The target is a putative head-tail joining protein from Brevundimonas, possibly one domain of it.

Target sequence: MRLGRLDTFIEIVRNGEIGRDEFNTPIYGEAVVVEAMAERVQQSGREYLAADGVQASRRIVFRTHRQPDIRLTDHVRMDGALLNIREVRPVGRLHMELHTEGAAS

Starting nanobody, numbered sequentially along the chain: EVQLQASGGGLVQPGGSLRLSCAASGITSSILVMSWYRQAPGKQREVVATITRLGTIYYQDSVEGRFTISRDMAKNTVYLQMNSLKPEDTAVYFCNAKARRGGIVDYWGQGTQVTVSS

Computed backbone of the complex, before any changes:
């Protein structure tokens, strides 16, 4: 049960170097760069035509406290699903919106 | 999986202080977020303070500046230091953990009563 507006846990994940092997060769992978509580301020579904038929996707706008250095190539992870970041929009001085899109859950 | 034990409630005069503790046990490496909630009689349960695994902290507006959430990583314990207590803070306080088990699963501790009264 959740009582506050910031009721959704999200992670911002980034692909990049996550370590090195025994030969000092970079290992690339996914890392969590931000953990945040967010409000879902908008959520919608839509369908896309793809090469092999109709695809469904989900647009979600998250409002959270402002975080520096969030990149459009990062992903939002919510409930195990990865969402693409389409826009990072400042909201006032203390907050931001993450406009995301991904597969319907 | 994850078990939570909250403690530290009691009766205190206005302006007083209390420190709540929430000890986590079980598969604590799966915990991503720990929070304190409270529920006053006749009201809905509301989030008071939250701390994430990476250390991001959130407060409800009515408690910011008076309450402090912190943690002891070695003991898997989260604390709520409540200063300058007011009668409006009277409630049952609950510890919550969000943990990864495929998706995100909430675990709740039993409540501890906080009463602020002269």
């Amino acid at each position: 049960m959740r009582l506050g507006r910031l009721d959704t846990f999200i992670e911002i994940v980034r692909n990049g170097e996550i370590g090195r092997d025994e030969f000092n060769t970079p290992i690339y992978g996914e890392a969590v760069v931000v953990e945040a509580m967010a409000e879902r301020v908008q959520q919608s579904g839509r369908e896309y035509l793809a090469a092999d038929g109709v695809q469904a996707s989900r647009r979600i706008v998250f409002r959270t406290h402002r975080q520096p250095d969030i990149r459009l190539t990062d992903h939002v992870r919510m409930d195990g699903a990865l969402l693409n970041i389409r826009e990072v929009r400042p909201v006032g001085r203390l907050h931001m919106e993450l406009h995301t899109e991904g597969a319907a859950s | 999986e994850v078990q939570l034990q909250a403690s530290g409630g009691g009766l205190v005069q206005p302006g007083g202080s209390l420190r709540l503790s929430c000890a986590a046990s079980g598969i604590t490496s799966s915990i991503l977020v720990m929070s304190w909630y409270r529920q006053a009689p006749g009201k809905q349960r509301e989030v008071v303070a939250t701390i994430t695994r990476l250390g991001t902290i959130y407060y409800q507006d009515s408690v910011e500046g008076r309450f402090t959430i912190s943690r002891d990583m070695a003991k898997n314990t989260v604390y709520l230091q409540m200063n300058s207590l007011k009668p409006e803070d009277t409630a049952v306080y609950f510890c919550n953990a969000k943990a990864r088990r495929g998706g995100i699963v909430d675990y709740w501790g039993q409540g501890t009563q906080v009463t602020v009264s002269s």

All structures and binding effects described here are computed, and none has been measured.

The first candidate changes the binder's CDR2 with T56I. The starting design has no reliable pose, so T56 has no assignable contacts. The change is predicted to be damaging. The pose remains uncertain, leaving no structural explanation.

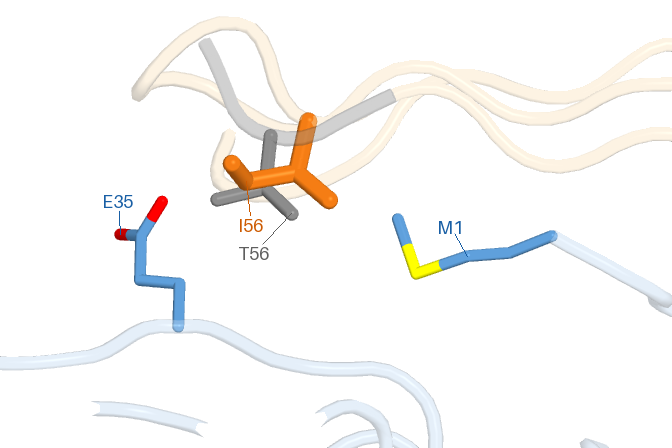
T56I near target M1 and E35, with the old side chain gray, the new one orange and target residues blue. Only one of the repeated predictions is pictured each time, with dashes for its possible hydrogen bonds; the discussion ignores those that don't recur across predictions.

L32A+T52I+Y58I alters CDR1 and CDR2 of the starting design, again at positions with unknown contacts. This candidate comes out behind in the prediction. It also lacks a dependable pose, and no single change can be blamed.

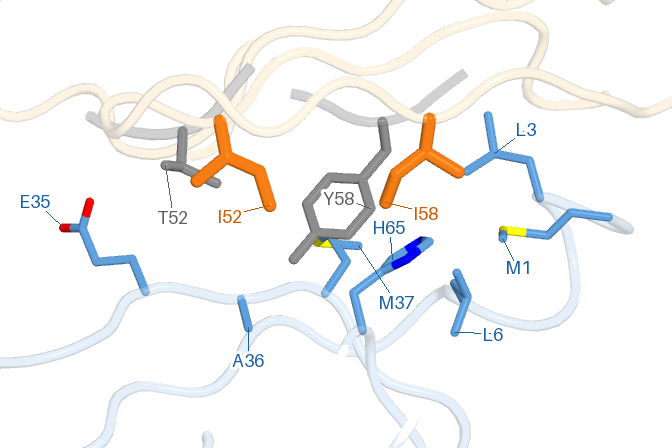
Y58I and T52I near target M1, L3, E35 and M37.

T50V+T56I+I104Y combines two CDR2 changes with one in CDR3, where the old contacts are likewise unknown. Predicted binding is greatly improved, and this becomes the running best. A defined pose appears, with binder V50 against target L3 and M37 and binder I56 grazing target M1 and E35. Binder Y104 rests on target F9, M78 and D79 and hydrogen-bonds to E11, D79 and the R77 backbone. Valine plausibly suits its nonpolar pocket, while tyrosine offers both a ring and a hydroxyl. The credit cannot be divided, though T56I alone did not help.

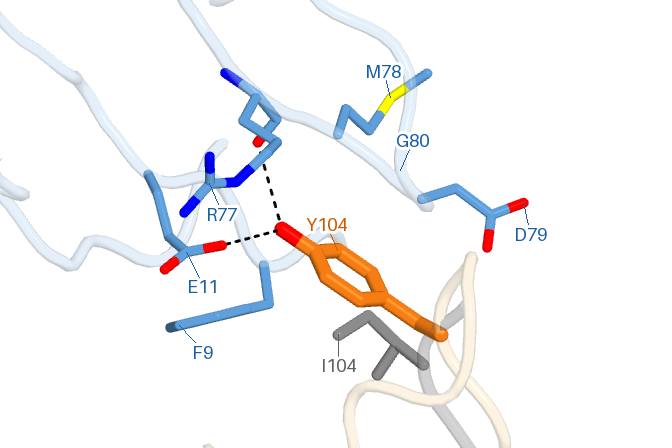
I104Y with target F9, E11, R77, M78 and D79.

G102Y replaces a CDR3 glycine that only brushes target G80. It is predicted to be tolerated, with essentially no change, and is not kept. The tyrosine also just brushes G80, so its ring probably finds little to bind, although binder Y58 gains contact with target L6.

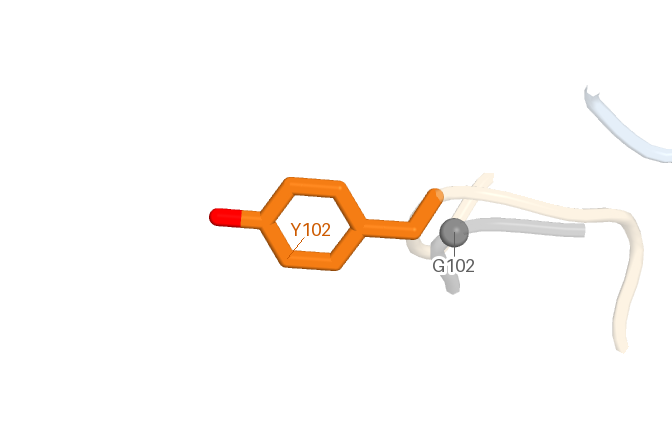
G102Y, with no target residue close enough to draw.

Y58Q replaces a CDR2 tyrosine that lies against target M1, L3, A36 and M37 and hydrogen-bonds to the M37 backbone. Predicted affinity falls sharply. Glutamine keeps that bond and adds others to target T64 and H65, but leaves M1 and L3. Binder I57 and Y59 also lose their backbone bonds to M1. The ring seems to help hold the target's N-terminus, a job the extra polar contacts do not do.

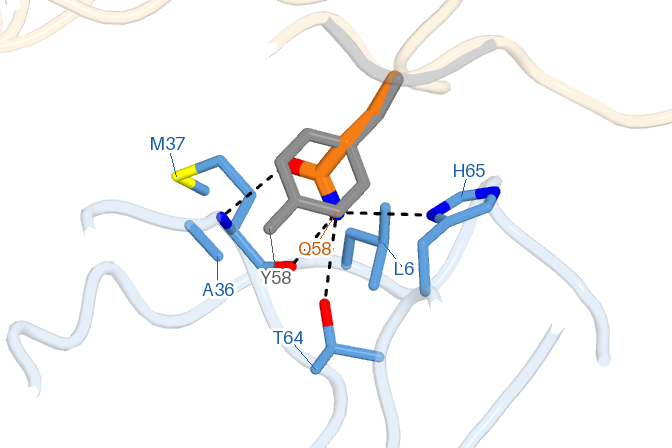
Y58Q with target A36, M37, T64 and H65, the old binder laid onto the new pose.

I57M+Y58F+R100K changes that tyrosine along with I57, whose backbone pairs with target M1, and CDR3's R100, which forms a salt bridge with target E11 near the like-charged R77. The combination is predicted to be highly damaging. No reliable pose remains, so the cause among these conservative swaps is unclear.

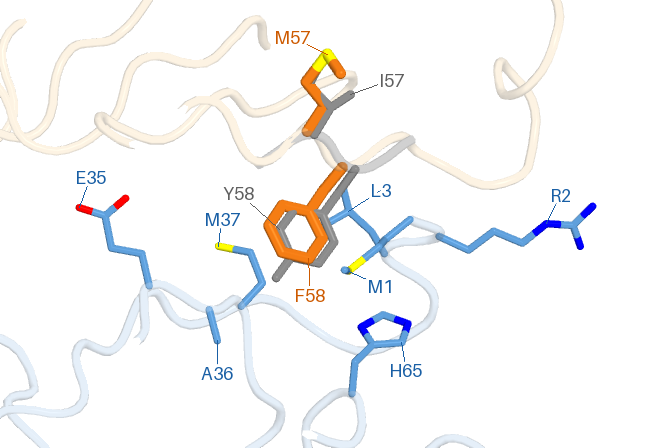
Y58F and I57M near target M1, L3, A36 and M37.

Y58G removes the side chain that spans target M1, L3, A36 and M37. Predicted binding is greatly reduced. The pose becomes uncertain, as might be expected from losing both the ring's packing and its hydrogen bond, though glycine may also loosen the binder's strand.

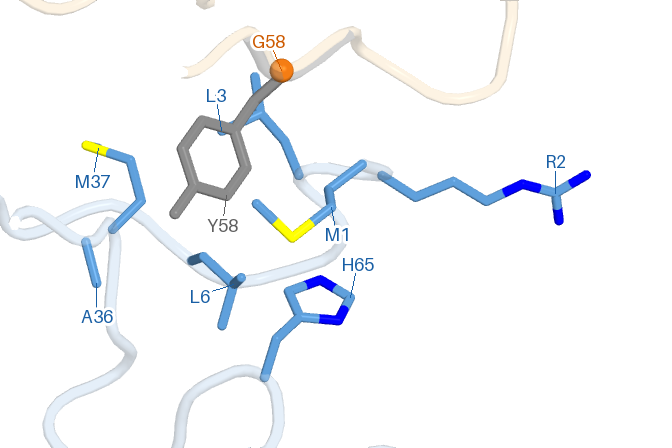
Y58G with target M1, L3, A36 and M37, the variant laid onto the earlier design's pose.

In V33L+G103I+Y104I, the outgoing V33 of CDR1 touches target F9, G103 grazes target D79 and G80, and Y104 packs and hydrogen-bonds around target F9, E11 and R77 to D79. The candidate comes out far behind in the prediction. Binder L33 still meets F9 and I103 makes little contact, while I104 only skims F9 and D79 and has no hydrogen bonds. Losing the tyrosine is the likeliest cause, although that change is not isolated.

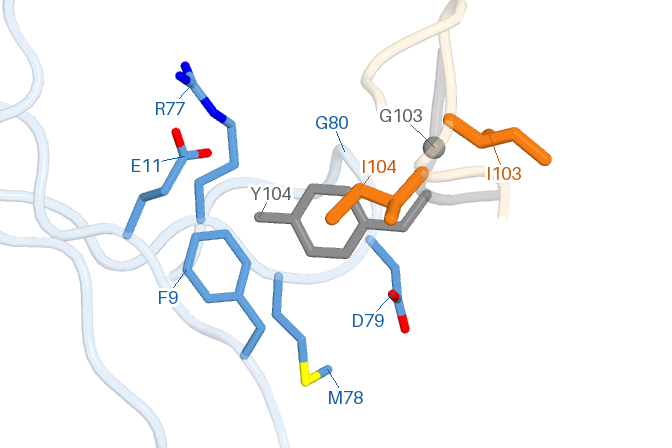
Y104I and G103I with target F9, E11, M78 and D79.

Y58F, now alone, removes just the hydroxyl from the tyrosine bonded to the target's M37 backbone. Predicted affinity falls steeply. Phenylalanine retains the packing on target M1, L3, A36 and M37 and adds H65, but the hydrogen bond is gone. Taken with the glutamine and glycine results, this suggests the position needs both the ring and the hydroxyl.

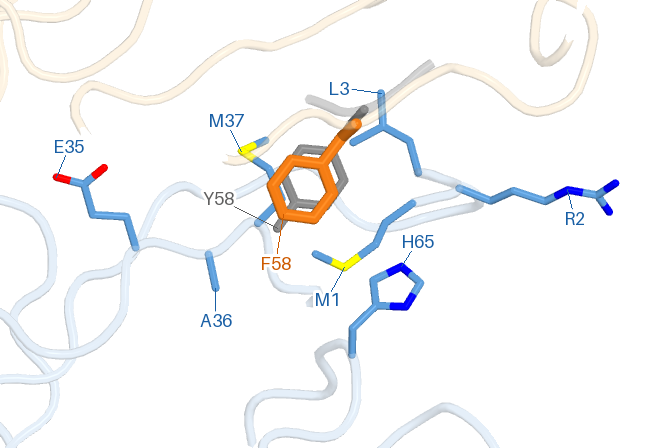
Y58F with target M1, L3, A36, M37 and H65.

T52N replaces a CDR2 threonine that touches target F9 and E35 and hydrogen-bonds to E35. The change is predicted to be very damaging. No dependable pose is left to inspect. Asparagine can also donate hydrogen bonds, so threonine's compact, branched shape may be what fits here.

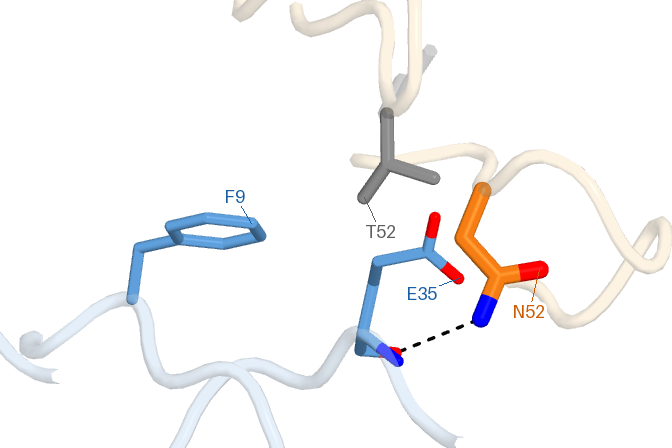
T52N near target F9 and E35.

Y59F takes the hydroxyl off a CDR2 residue whose backbone pairs with target M1 and L3. It is predicted to be advantageous and joins the running best. The backbone bonds persist, and binder Y58 now reaches target L6. This hydroxyl had no bond to the target to lose, but the contacts do not really explain the gain.

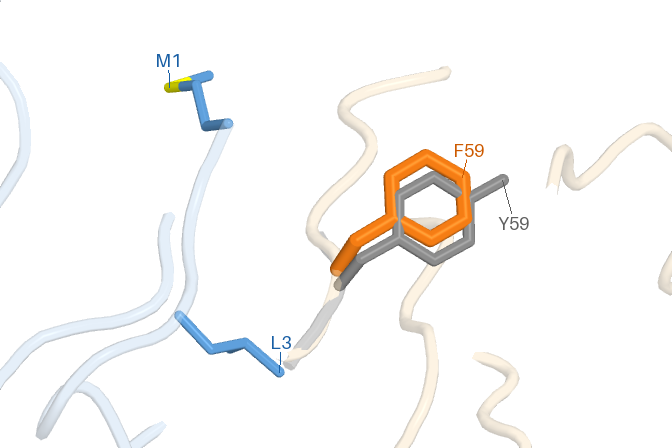
Y59F with target M1 and L3.

F59L+R100Y+Y104W alters the residue paired with target M1 and L3, the arginine bridging to target E11, and the tyrosine bonded to target E11, R77 and D79. Predicted binding is strongly reduced. Binder L59 only grazes L3, and the backbone pairing with the target's N-terminus disappears. Binder Y100 rests on target D79 and G80, and W104 on target F9 and D79, but neither bonds to E11. Aromatic bulk apparently cannot make up for the lost polar contacts, though the effects are inseparable.

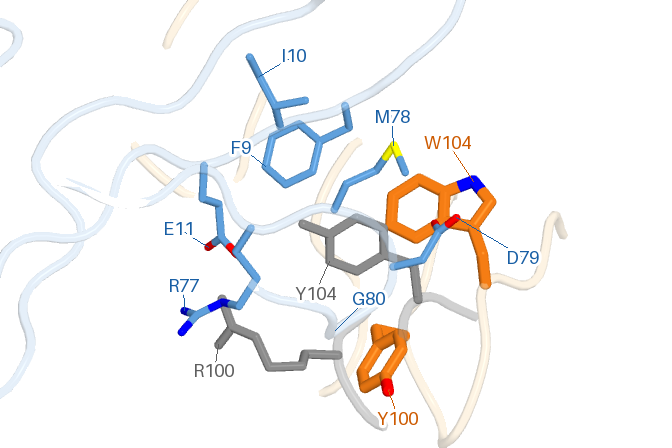
Y104W and R100Y with target F9, E11, D79 and G80.

L54K+I57F+Y104M replaces CDR2's L54, which lies against target E35 and bonds to it through its own backbone, together with I57, paired with target M1, and Y104, seated on target F9, M78 and D79. Predicted affinity falls a long way. The pose is unresolved. Methionine cannot supply tyrosine's side-chain hydrogen bonds, but the other changes may contribute too.

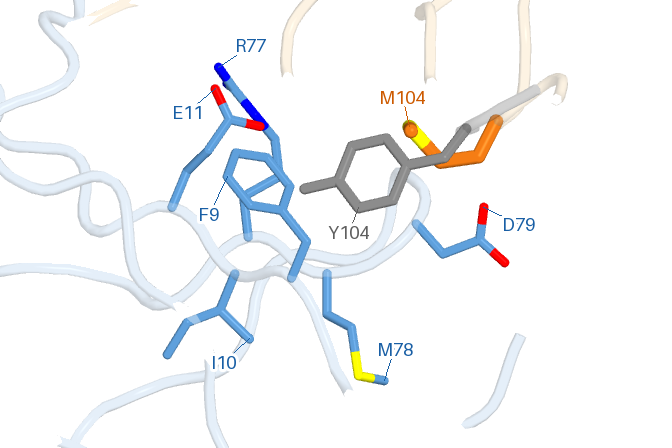
Y104M with target F9, E11, M78 and D79, the variant laid onto the earlier design's pose.

V50G+R53Y+F59I affects three CDR2 residues: V50 sits against target L3 and M37, R53 forms a salt bridge with target E35, and F59 pairs with target M1 and L3. This candidate comes out far behind in the prediction. It has no trustworthy pose, and a hollow at position 50 and the lost charge at 53 are both plausible causes.

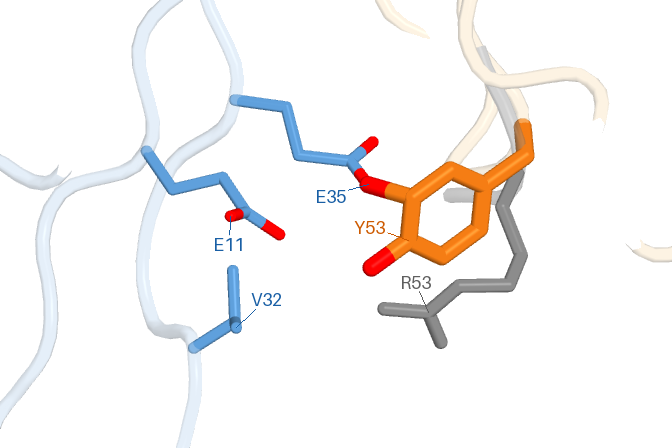
R53Y near target E11, V32 and E35.

L54S puts a small polar residue in place of the leucine lying against target E35. Predicted binding is improved, and the change enters the running best. Serine touches target V34 and adds hydrogen bonds to the side chain and backbone of E35. Nearby, binder T52 shifts its bond to E35's backbone, and binder R53 loses its backbone bond to E35. A hydroxyl probably suits this acidic strand edge better than a hydrocarbon.

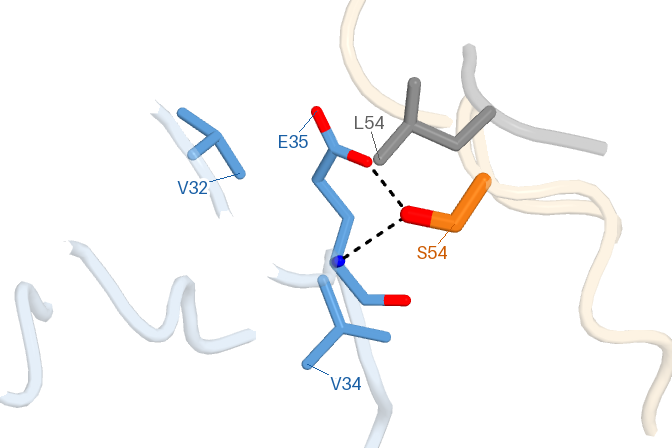
L54S with target V32, V34 and E35.

S54F replaces that serine and its hydrogen bonds to target E35 with an aromatic ring. Predicted affinity falls, and the serine stays. Phenylalanine spreads over target V32 to E35 but forms no hydrogen bonds, and binder T52 loses its bond to E35's backbone, although binder R53 regains its own backbone bond. As with leucine, nonpolar contact here seems worth less than serine's bonding.

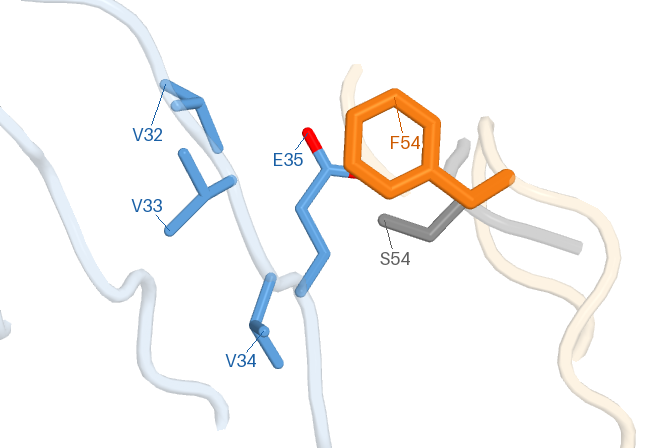
S54F with target V32, V33, V34 and E35.

The overall best design carries T50V+L54S+T56I+Y59F+I104Y. It has a confidently modelled interface and comes out far ahead of the start in the prediction.

Its sequence is: EVQLQASGGGLVQPGGSLRLSCAASGITSSILVMSWYRQAPGKQREVVAVITRSGIIYFQDSVEGRFTISRDMAKNTVYLQMNSLKPEDTAVYFCNAKARRGGYVDYWGQGTQVTVSS

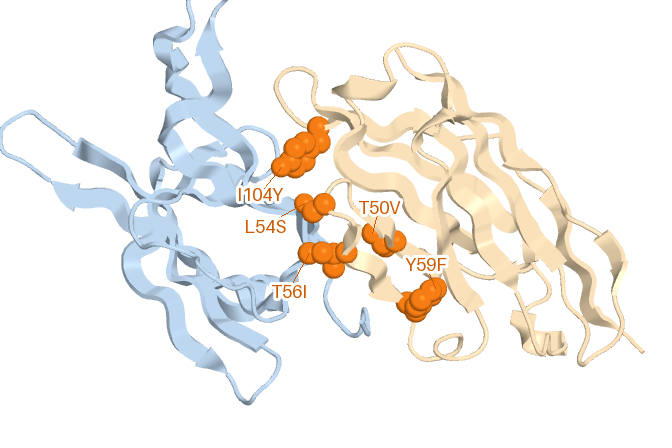
The final complex, target pale blue and binder pale orange, with side chains that differ from the start as orange spheres.

The predictions favor a binder that covers the target's nonpolar patches while hydrogen-bonding along their edges. At target M1, L3 and M37, the clearest preference is for tyrosine at binder position 58, supported by V50 and the backbone pairing of I57 and F59. Target E35 is best met by small hydroxyl-bearing residues at binder positions 52 and 54, beside the positive R53. Around target F9, E11 and R77 to D79, the favored arrangement is binder Y104 with R100, though the evidence for these two, and for V50 and R53, comes only from combined changes.

The predictions argue against removing either the ring or the hydroxyl at binder position 58, placing asparagine at 52 or a large nonpolar residue at 54, and giving up the bonds to target E11 or the N-terminal backbone. A tyrosine at binder position 102 brings no predicted benefit.